# Mutating a minibinder against a Bacteroides DUF2441 protein

The target is a DUF2441 domain-containing protein from Bacteroides, possibly a single domain of it.

Target sequence: MIQTVNNAIFYHICIYEDYRLRVNQSYNTKGINRTYSKCKKEKQEIESKFEECRLQNYSNLPSRKNCFYVCLEKDVEIWLKELIRHHRYGYQIFKLSCSGFIFWADSYLFSDEDIRNPQKYWNGCSPSDYNCLVEGLFIGDYDVIEDCTHNFRSPM

Starting minibinder: MVYTQANSKLKKQFVKILKAQDAAYLAYLEFEKSDDGDGKDKEKYEKLLEEAEEAFSKAIKEIKSS

Folding the sequences together gives this model.
């Protein structure tokens, strides 16, 4: 179910060396998501199955191709571990003020392990559910409040 | 922060944004598959992105003013 937020605090972890957000700058979500366009072929096949499911039964929810991924403060360190386990040498963590539309889903379902995973994913999950690793599919405006990279423990 | 379910007007505006983004993506795929070197597919893609941005800005202004 799609929700709206007005100046909600979310976080974004940037792991791409040629991509930077700037503190005190305003942005909006548009164009094709870089994570989607840069993923490996096997991940692209999974992305296609999830998008096919969205178009069939959940077309009123944001596409993974056209969203901006955000997370909650409580999930930042877990997400960092997940994102840099392929030994990225650099990353940044940004605190954002977000205004727009948000949909929360369980990132653990993003796999080809179970044919039912796409539908389960698009049913969404509560952002307060500690049994899933929620990802926010955000569409809207965001202001970069702070580079808080050093406010969170680096994974060992 | 409190999450609010979008009202009927905002839901309609959101669907309009999604449709514009889907159209831009389809135009992007045609651009990527085409051997059209004159850039017409790219112009179509860019125009669809502009339309999506306009619908987007309208919806966001409403959210911020509520």
């Amino acid at each position: 179910m799609i929700q709206t937020v007005n100046n909600a605090i979310f976080y974004h972890i940037c792991i791409y060396e040629d991509y930077r957000l700037r503190v005190n700058q305003s942005y909006n979500t548009k164009g094709i998501n870089r994570t989607y366009s840069k993923c490996k072929k096997e991940k692209q096949e999974i992305e296609s199955k999830f998008e096919e499911c969205r178009l069939q039964n959940y077309s009123n929810l944001p596409s993974r191709k056209n969203c901006f991924y955000v997370c909650l403060e409580k999930d930042v360190e877990i997400w960092l571990k997940e994102l840099i386990r392929h030994h990225r040498y650099g990353y940044q963590i940004f605190k954002l003020s977000c205004s727009g539309f948000i949909f929360w889903a369980d990132s653990y379902l993003f796999s080809d392990e179970d044919i039912r995973n796409p539908q389960k994913y698009w049913n969404g999950c509560s952002p307060s559910d500690y049994n899933c690793l929620v990802e926010g599919l955000f569409i809207g405006d965001y202001d970069v409040i702070e580079d808080c990279t050093h406010n969170f423990r680096s994974p060992m | 922060m409190v999450y609010t379910q979008a009202n009927s007007k905002l839901k309609k505006q959101f669907v309009k944004i999604l449709k514009a983004q889907d159209a831009a993506y389809l135009a992007y795929l045609e651009f990527e598959k085409s051997d059209d070197g004159d850039g017409k597919d790219k112009e179509k893609y860019e125009k669809l992105l502009e339309e999506a941005e306009e619908a987007f800005s309208k919806a966001i202004k409403e959210i911020k003013s509520s």

All structures and effects here come from prediction, and none has been confirmed by experiment.

## The binder's two helices

Q: Step 1 makes E50Q in helix 2, where the binder's Glu50 has no steady target contact. What happens?

A: Computed binding goes up sharply, and this design becomes the reference on which further mutations are made. Gln50 has no steady contact either. Elsewhere, binder Val15, Ile60 and Lys64 gain packing on target Asn60, Phe101 and Asp141 respectively, while binder Glu53 loses its salt bridge to target Lys30. The benefit seems indirect.

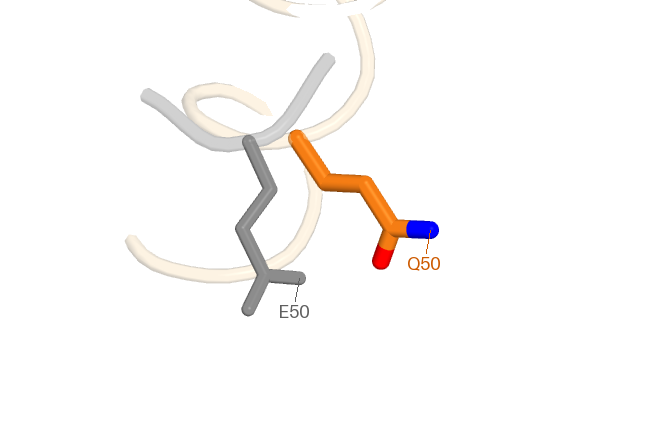
E50Q, with no target residue near enough to draw; close-ups show old side chains in gray, new ones in orange and target residues in blue. In every panel, a dashed line is a polar contact in that particular model; some don't hold up in repeat predictions, and the text doesn't count them.

Q: Step 2 pairs E53S with S66D. Binder Glu53 packs on target Lys30, and binder Ser66 grazes target Asn6. How does the pair fare?

A: Computed binding drops steeply. Ser53 hardly reaches Lys30, Asp66 holds no contact, and a backbone hydrogen bond from binder Ala6 to target Ile2 disappears. Either mutation could be responsible.

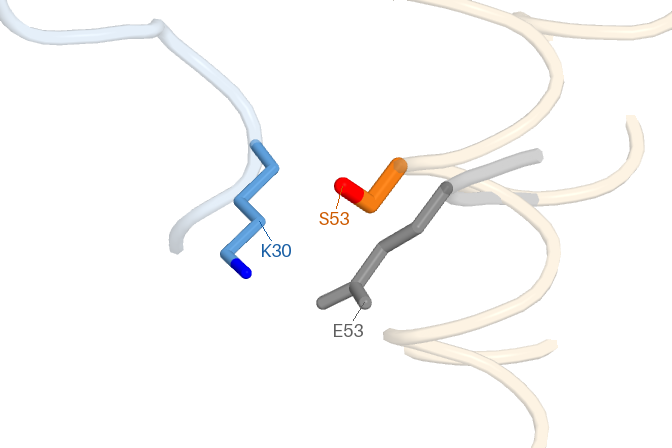
E53S with target Lys30.

Q: Binder Lys11 brushes target Met1 and Ile2, while binder Asp22 forms a salt bridge with target Arg54, near the like-charged Glu51. What do K11R and D22L do in step 3?

A: They send computed binding far down. Arg11 only brushes Ile2, and Leu22 packs on target Leu55. Losing the salt bridge may outweigh that packing, though neither mutation is tested alone.

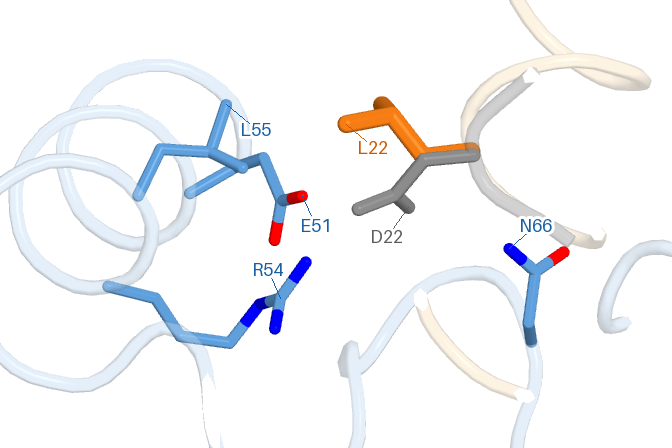
D22L with target Glu51, Arg54, Leu55 and Asn66.

Q: Binder Phe14 lies against target Ile2, Asn60, Leu61, Pro62, Phe101 and Ile139. What comes of F14Y in step 4?

A: Computed binding falls a long way, and the binder can no longer be placed with confidence. This mostly nonpolar patch probably accommodates an added hydroxyl poorly.

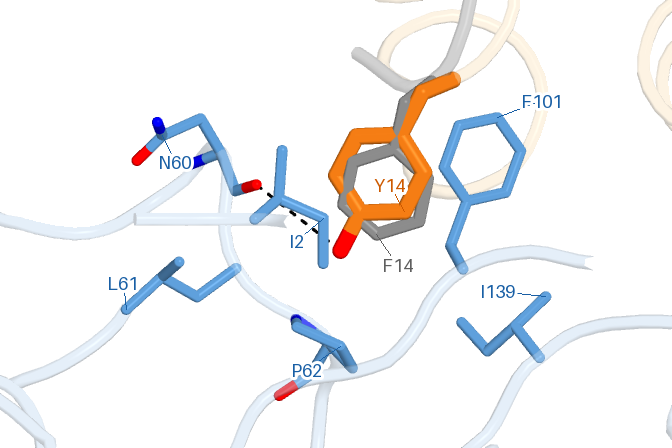
F14Y with target Ile2, Asn60, Leu61, Pro62, Phe101 and Ile139.

Q: Step 5 tries E53W, replacing the glutamate that rests on target Lys30. What follows?

A: Computed binding goes down. Trp53 packs on target Asn28 and Lys30, but binder Phe56 leaves Lys30 and the Ala6 backbone bond to target Ile2 is lost. An acid may suit the neighboring lysine better than a neutral ring does.

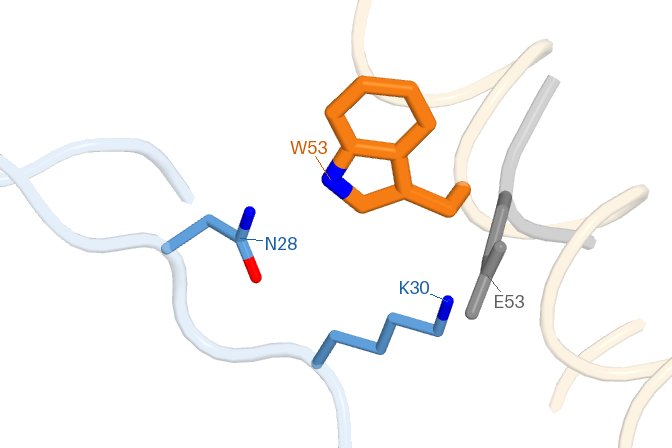
E53W with target Asn28 and Lys30.

Q: What about V15H with E53L in step 6, where binder Val15 touches target Asn60 and Glu53 touches target Lys30?

A: The result is a large fall in computed binding. Leu53 still meets Lys30, but His15 finds no steady partner, and binder Phe56 and Ile60 lose packing on target Gly140 and Phe101 respectively. The two mutations' effects cannot be separated.

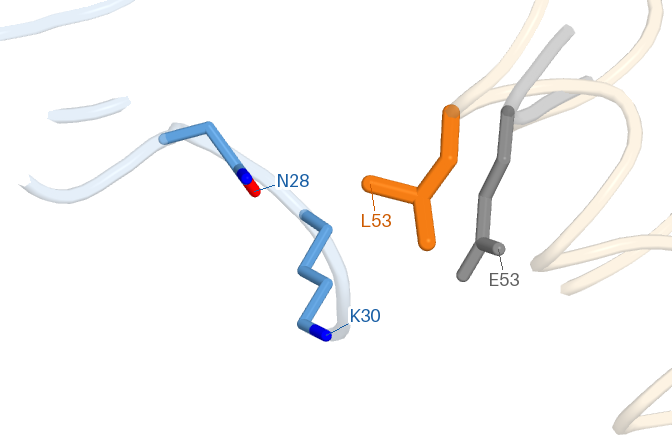
E53L with target Asn28 and Lys30.

## The N-terminal loop and the helix faces

Q: Step 7 combines T4V and L18M. Binder Thr4 hydrogen-bonds through its backbone to target Thr4, and binder Leu18 packs on target Asn60 and Leu61. Does anything shift?

A: Computed binding holds about level, so the reference stays. Val4 keeps the backbone bonds, and Met18 packs on target Pro62 and Ile139 instead, perhaps an even trade.

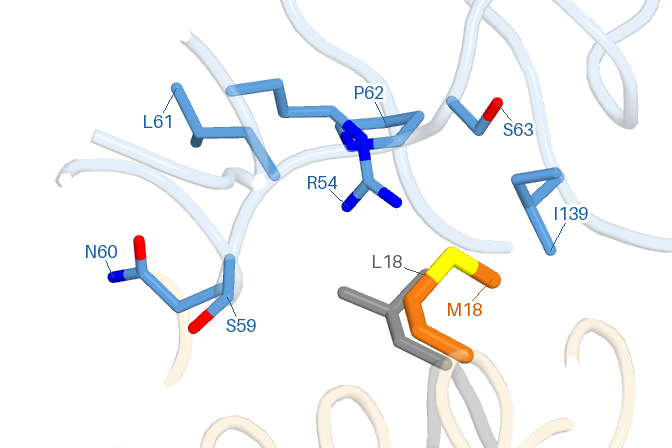
L18M with target Arg54, Ser59 to Ser63, and Ile139.

Q: Binder Leu49 has no steady contact with the target. What does L49Q bring in step 8?

A: Computed binding rises, and the mutation joins the reference. Gln49 hydrogen-bonds to the backbone of target Lys30, something leucine's side chain cannot do, which plausibly explains the gain.

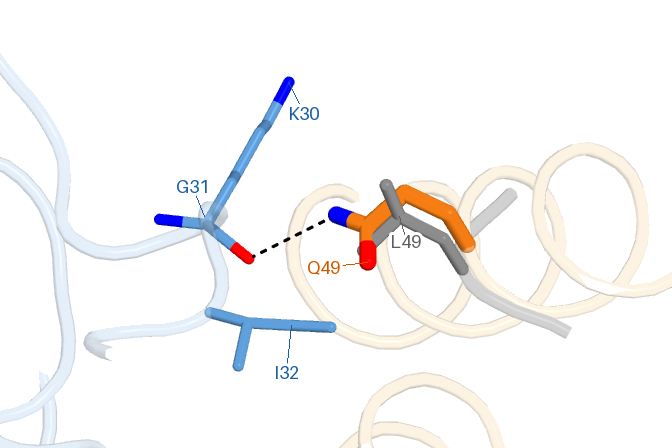
L49Q with target Lys30, Gly31 and Ile32.

Q: Step 9 makes Y45W and E53R, where binder Tyr45 skims target Ile32 and Glu53 lies on target Lys30. What is the effect?

A: Computed binding goes down heavily. Neither new residue keeps a steady contact. Lys30 may repel Arg53, although Trp45 could share the blame.

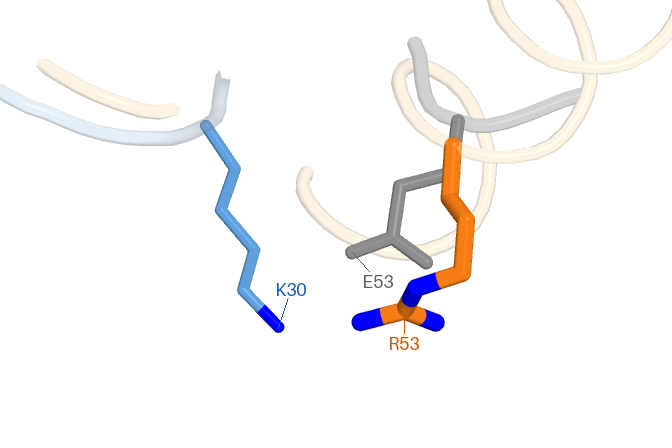
E53R with target Lys30.

Q: Step 10 applies F14Y to the reference carrying Gln49, with Phe14 still on the patch around target Phe101. How does it go?

A: Once more computed binding plunges and the binder's placement is uncertain, consistent with a poorly tolerated hydroxyl.

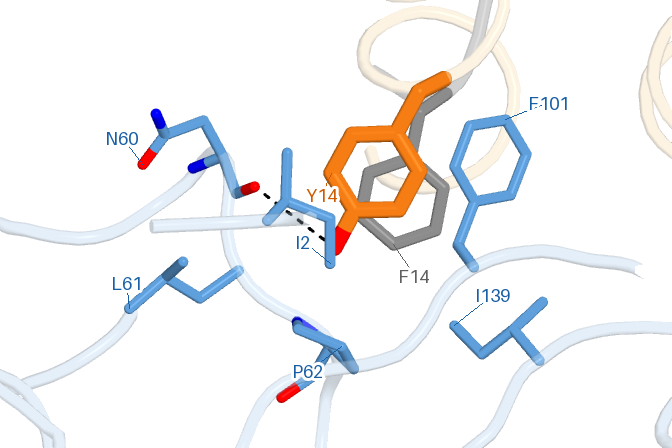
F14Y with target Ile2, Asn60, Leu61, Pro62, Phe101 and Ile139.

Q: And T4M in step 11, at the binder threonine whose backbone bonds to target Thr4?

A: Computed binding is essentially unchanged, and the mutation is not kept. Met4 preserves the backbone-to-backbone bond, suggesting that the side chain matters little here.

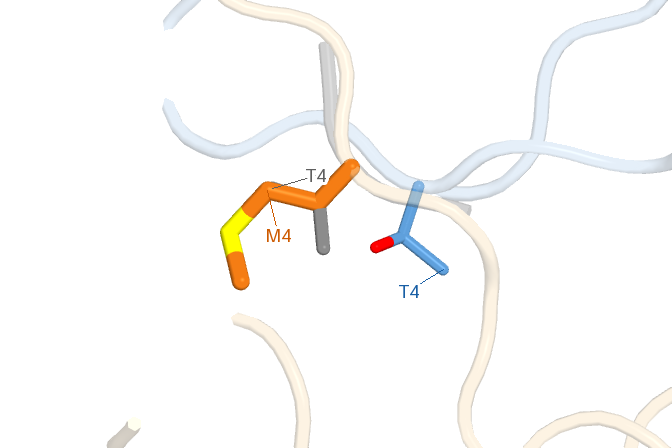
T4M with target Thr4.

## Helix 1 and its surroundings

Q: Step 12 makes F14L, changing the binder ring that covers the patch around target Leu61, Pro62 and Phe101. What results?

A: Up goes computed binding, giving a new reference. Leu14 keeps all the old partners except target Asn60. Binder Ala6 and Lys11 gain packing on target Ile2, and binder Leu18 shifts to target Asn66. A smaller nonpolar side chain may let the helix settle more snugly.

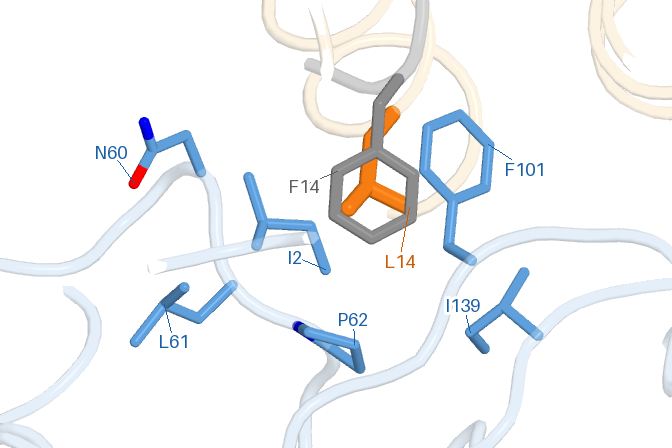
F14L with target Ile2, Asn60, Leu61, Pro62, Phe101 and Ile139.

Q: Binder Lys11 now packs on target Ile2, and Leu18 on target Asn66. How do K11E and L18T fare in step 13?

A: Computed binding declines. Glu11 stays on Ile2, Thr18 hydrogen-bonds to the backbone of target Ser59, and binder Asp22 swaps a hydrogen bond with Asn66 for a salt bridge with target Arg54. Reduced packing at position 18 or the charge reversal at 11 could be the cost.

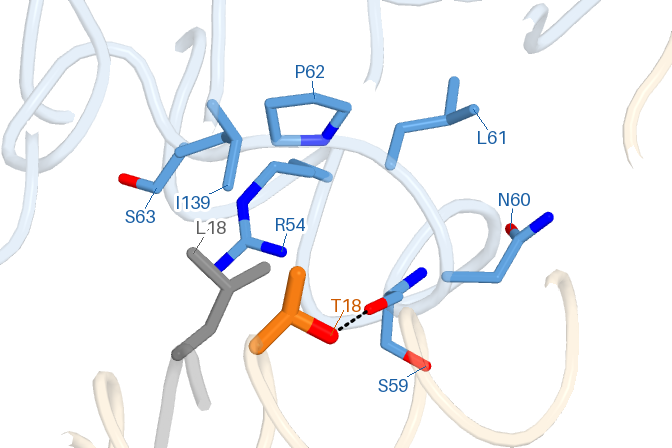
L18T with target Arg54, Ser59 to Ser63, and Ile139.

Q: Binder Met1 rests on target Asn7 and Ala8. What does M1E do in step 14?

A: Computed binding hardly moves, leaving the reference in place. Glu1 has no steady contact, but binder Val2 picks up target Val5 and Ala8, possibly compensating.

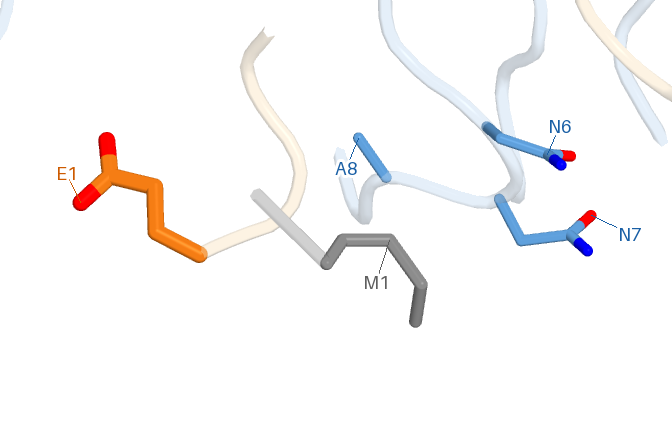
M1E with target Asn6, Asn7 and Ala8.

Q: Step 15 joins Q21N with K64T. Binder Gln21 hydrogen-bonds to target Asn66, while binder Lys64 contacts target Asn6 and Ser99 and forms a salt bridge with Asp141. What happens?

A: Computed binding goes down. Asn21 only grazes target Gly31 and Asn66, and Thr64 just packs on Asn6. Both shorter side chains give up polar bonds, so either may contribute.

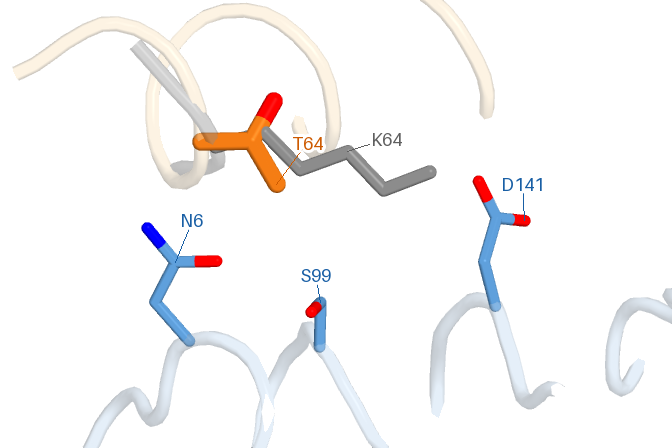
K64T with target Asn6, Ser99 and Asp141.

Q: Binder Gln5 touches target Met1, and Leu18 touches target Asn66. What follows from Q5E and L18M in step 16?

A: Computed binding climbs, and both mutations enter the reference. Glu5 stays on Met1, while Met18 spans target Pro62, Ser63, Asn66 and Ile139. That broader packing may help, but L18M brought no gain alongside T4V in step 7, so Glu5 or the presence of Leu14 could matter too.

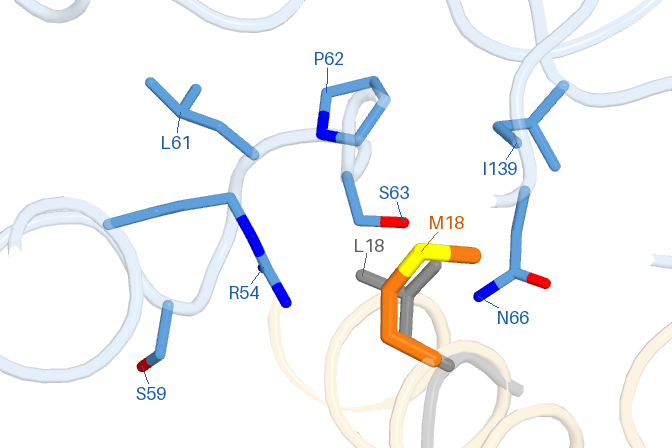
L18M with target Arg54, Ser59, Leu61, Pro62, Ser63, Asn66 and Ile139.

Q: Step 17 makes L14Y, where binder Leu14 packs on target Ile2, Leu61, Pro62, Phe101 and Ile139. What is the outcome?

A: Computed binding sinks sharply. Tyr14 gains target Asn60 but loses Ile2 and Ile139. Its bulk and hydroxyl probably fit this patch badly.

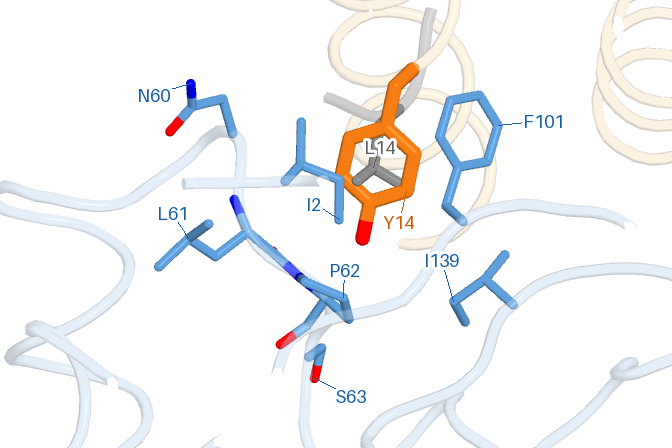
L14Y with target Ile2, Asn60 to Ser63, Phe101 and Ile139.

Q: Binder Tyr25 lies on target Ile32. What does Y25N do in step 18?

A: It lowers computed binding. Asn25 packs on target Lys65 and hydrogen-bonds to Asn66, but Ile32 is released, and binder Leu14 loses target Leu61 and Pro62. The ring may help hold helix 1 in position.

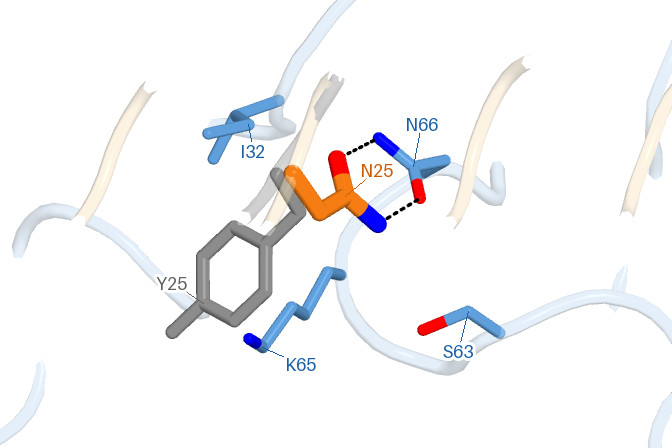
Y25N, with the old binder laid onto the new pose, beside target Ile32, Ser63, Lys65 and Asn66.

## What the target wants from a binder

The best design comes from step 16 and carries Q5E, F14L, L18M, L49Q and E50Q. Its computed binding is far above the start's, and its interface is confidently predicted.

Final sequence: MVYTEANSKLKKQLVKIMKAQDAAYLAYLEFEKSDDGDGKDKEKYEKLQQEAEEAFSKAIKEIKSS

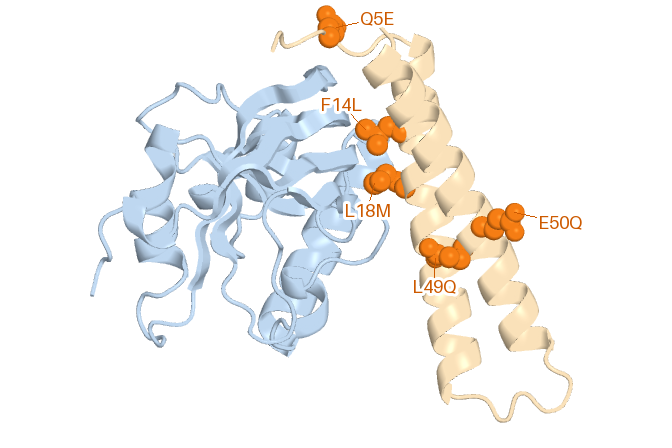
The whole final complex, with the target pale blue, the binder pale orange and side chains that differ from the start as orange spheres.

The predictions favor a nonpolar core on the patch around target Phe101 and Ile139, with leucine preferred to phenylalanine at binder position 14. Binder Leu10, Phe56, Ala59, Ile60 and Ile63 also pack there, though none is varied, and methionine fits alongside at 18. The N-terminal loop pairs its backbone with target Ile2 and Thr4, and tolerates other side chains at binder positions 1 and 4.

At the edges, the predictions favor keeping binder Tyr25 on target Ile32 and Glu53 beside target Lys30. With less certainty, since they change only in paired mutations, they also favor binder Gln21 and Asp22 near target Asn66, and Lys64 opposite target Asp141. Glutamine is preferred at binder positions 49 and 50, although neither holds a steady contact in the final model.

The clearest thing to avoid is tyrosine at 14. Every design that replaces Glu53 also loses computed binding, as does the one that puts asparagine at 25.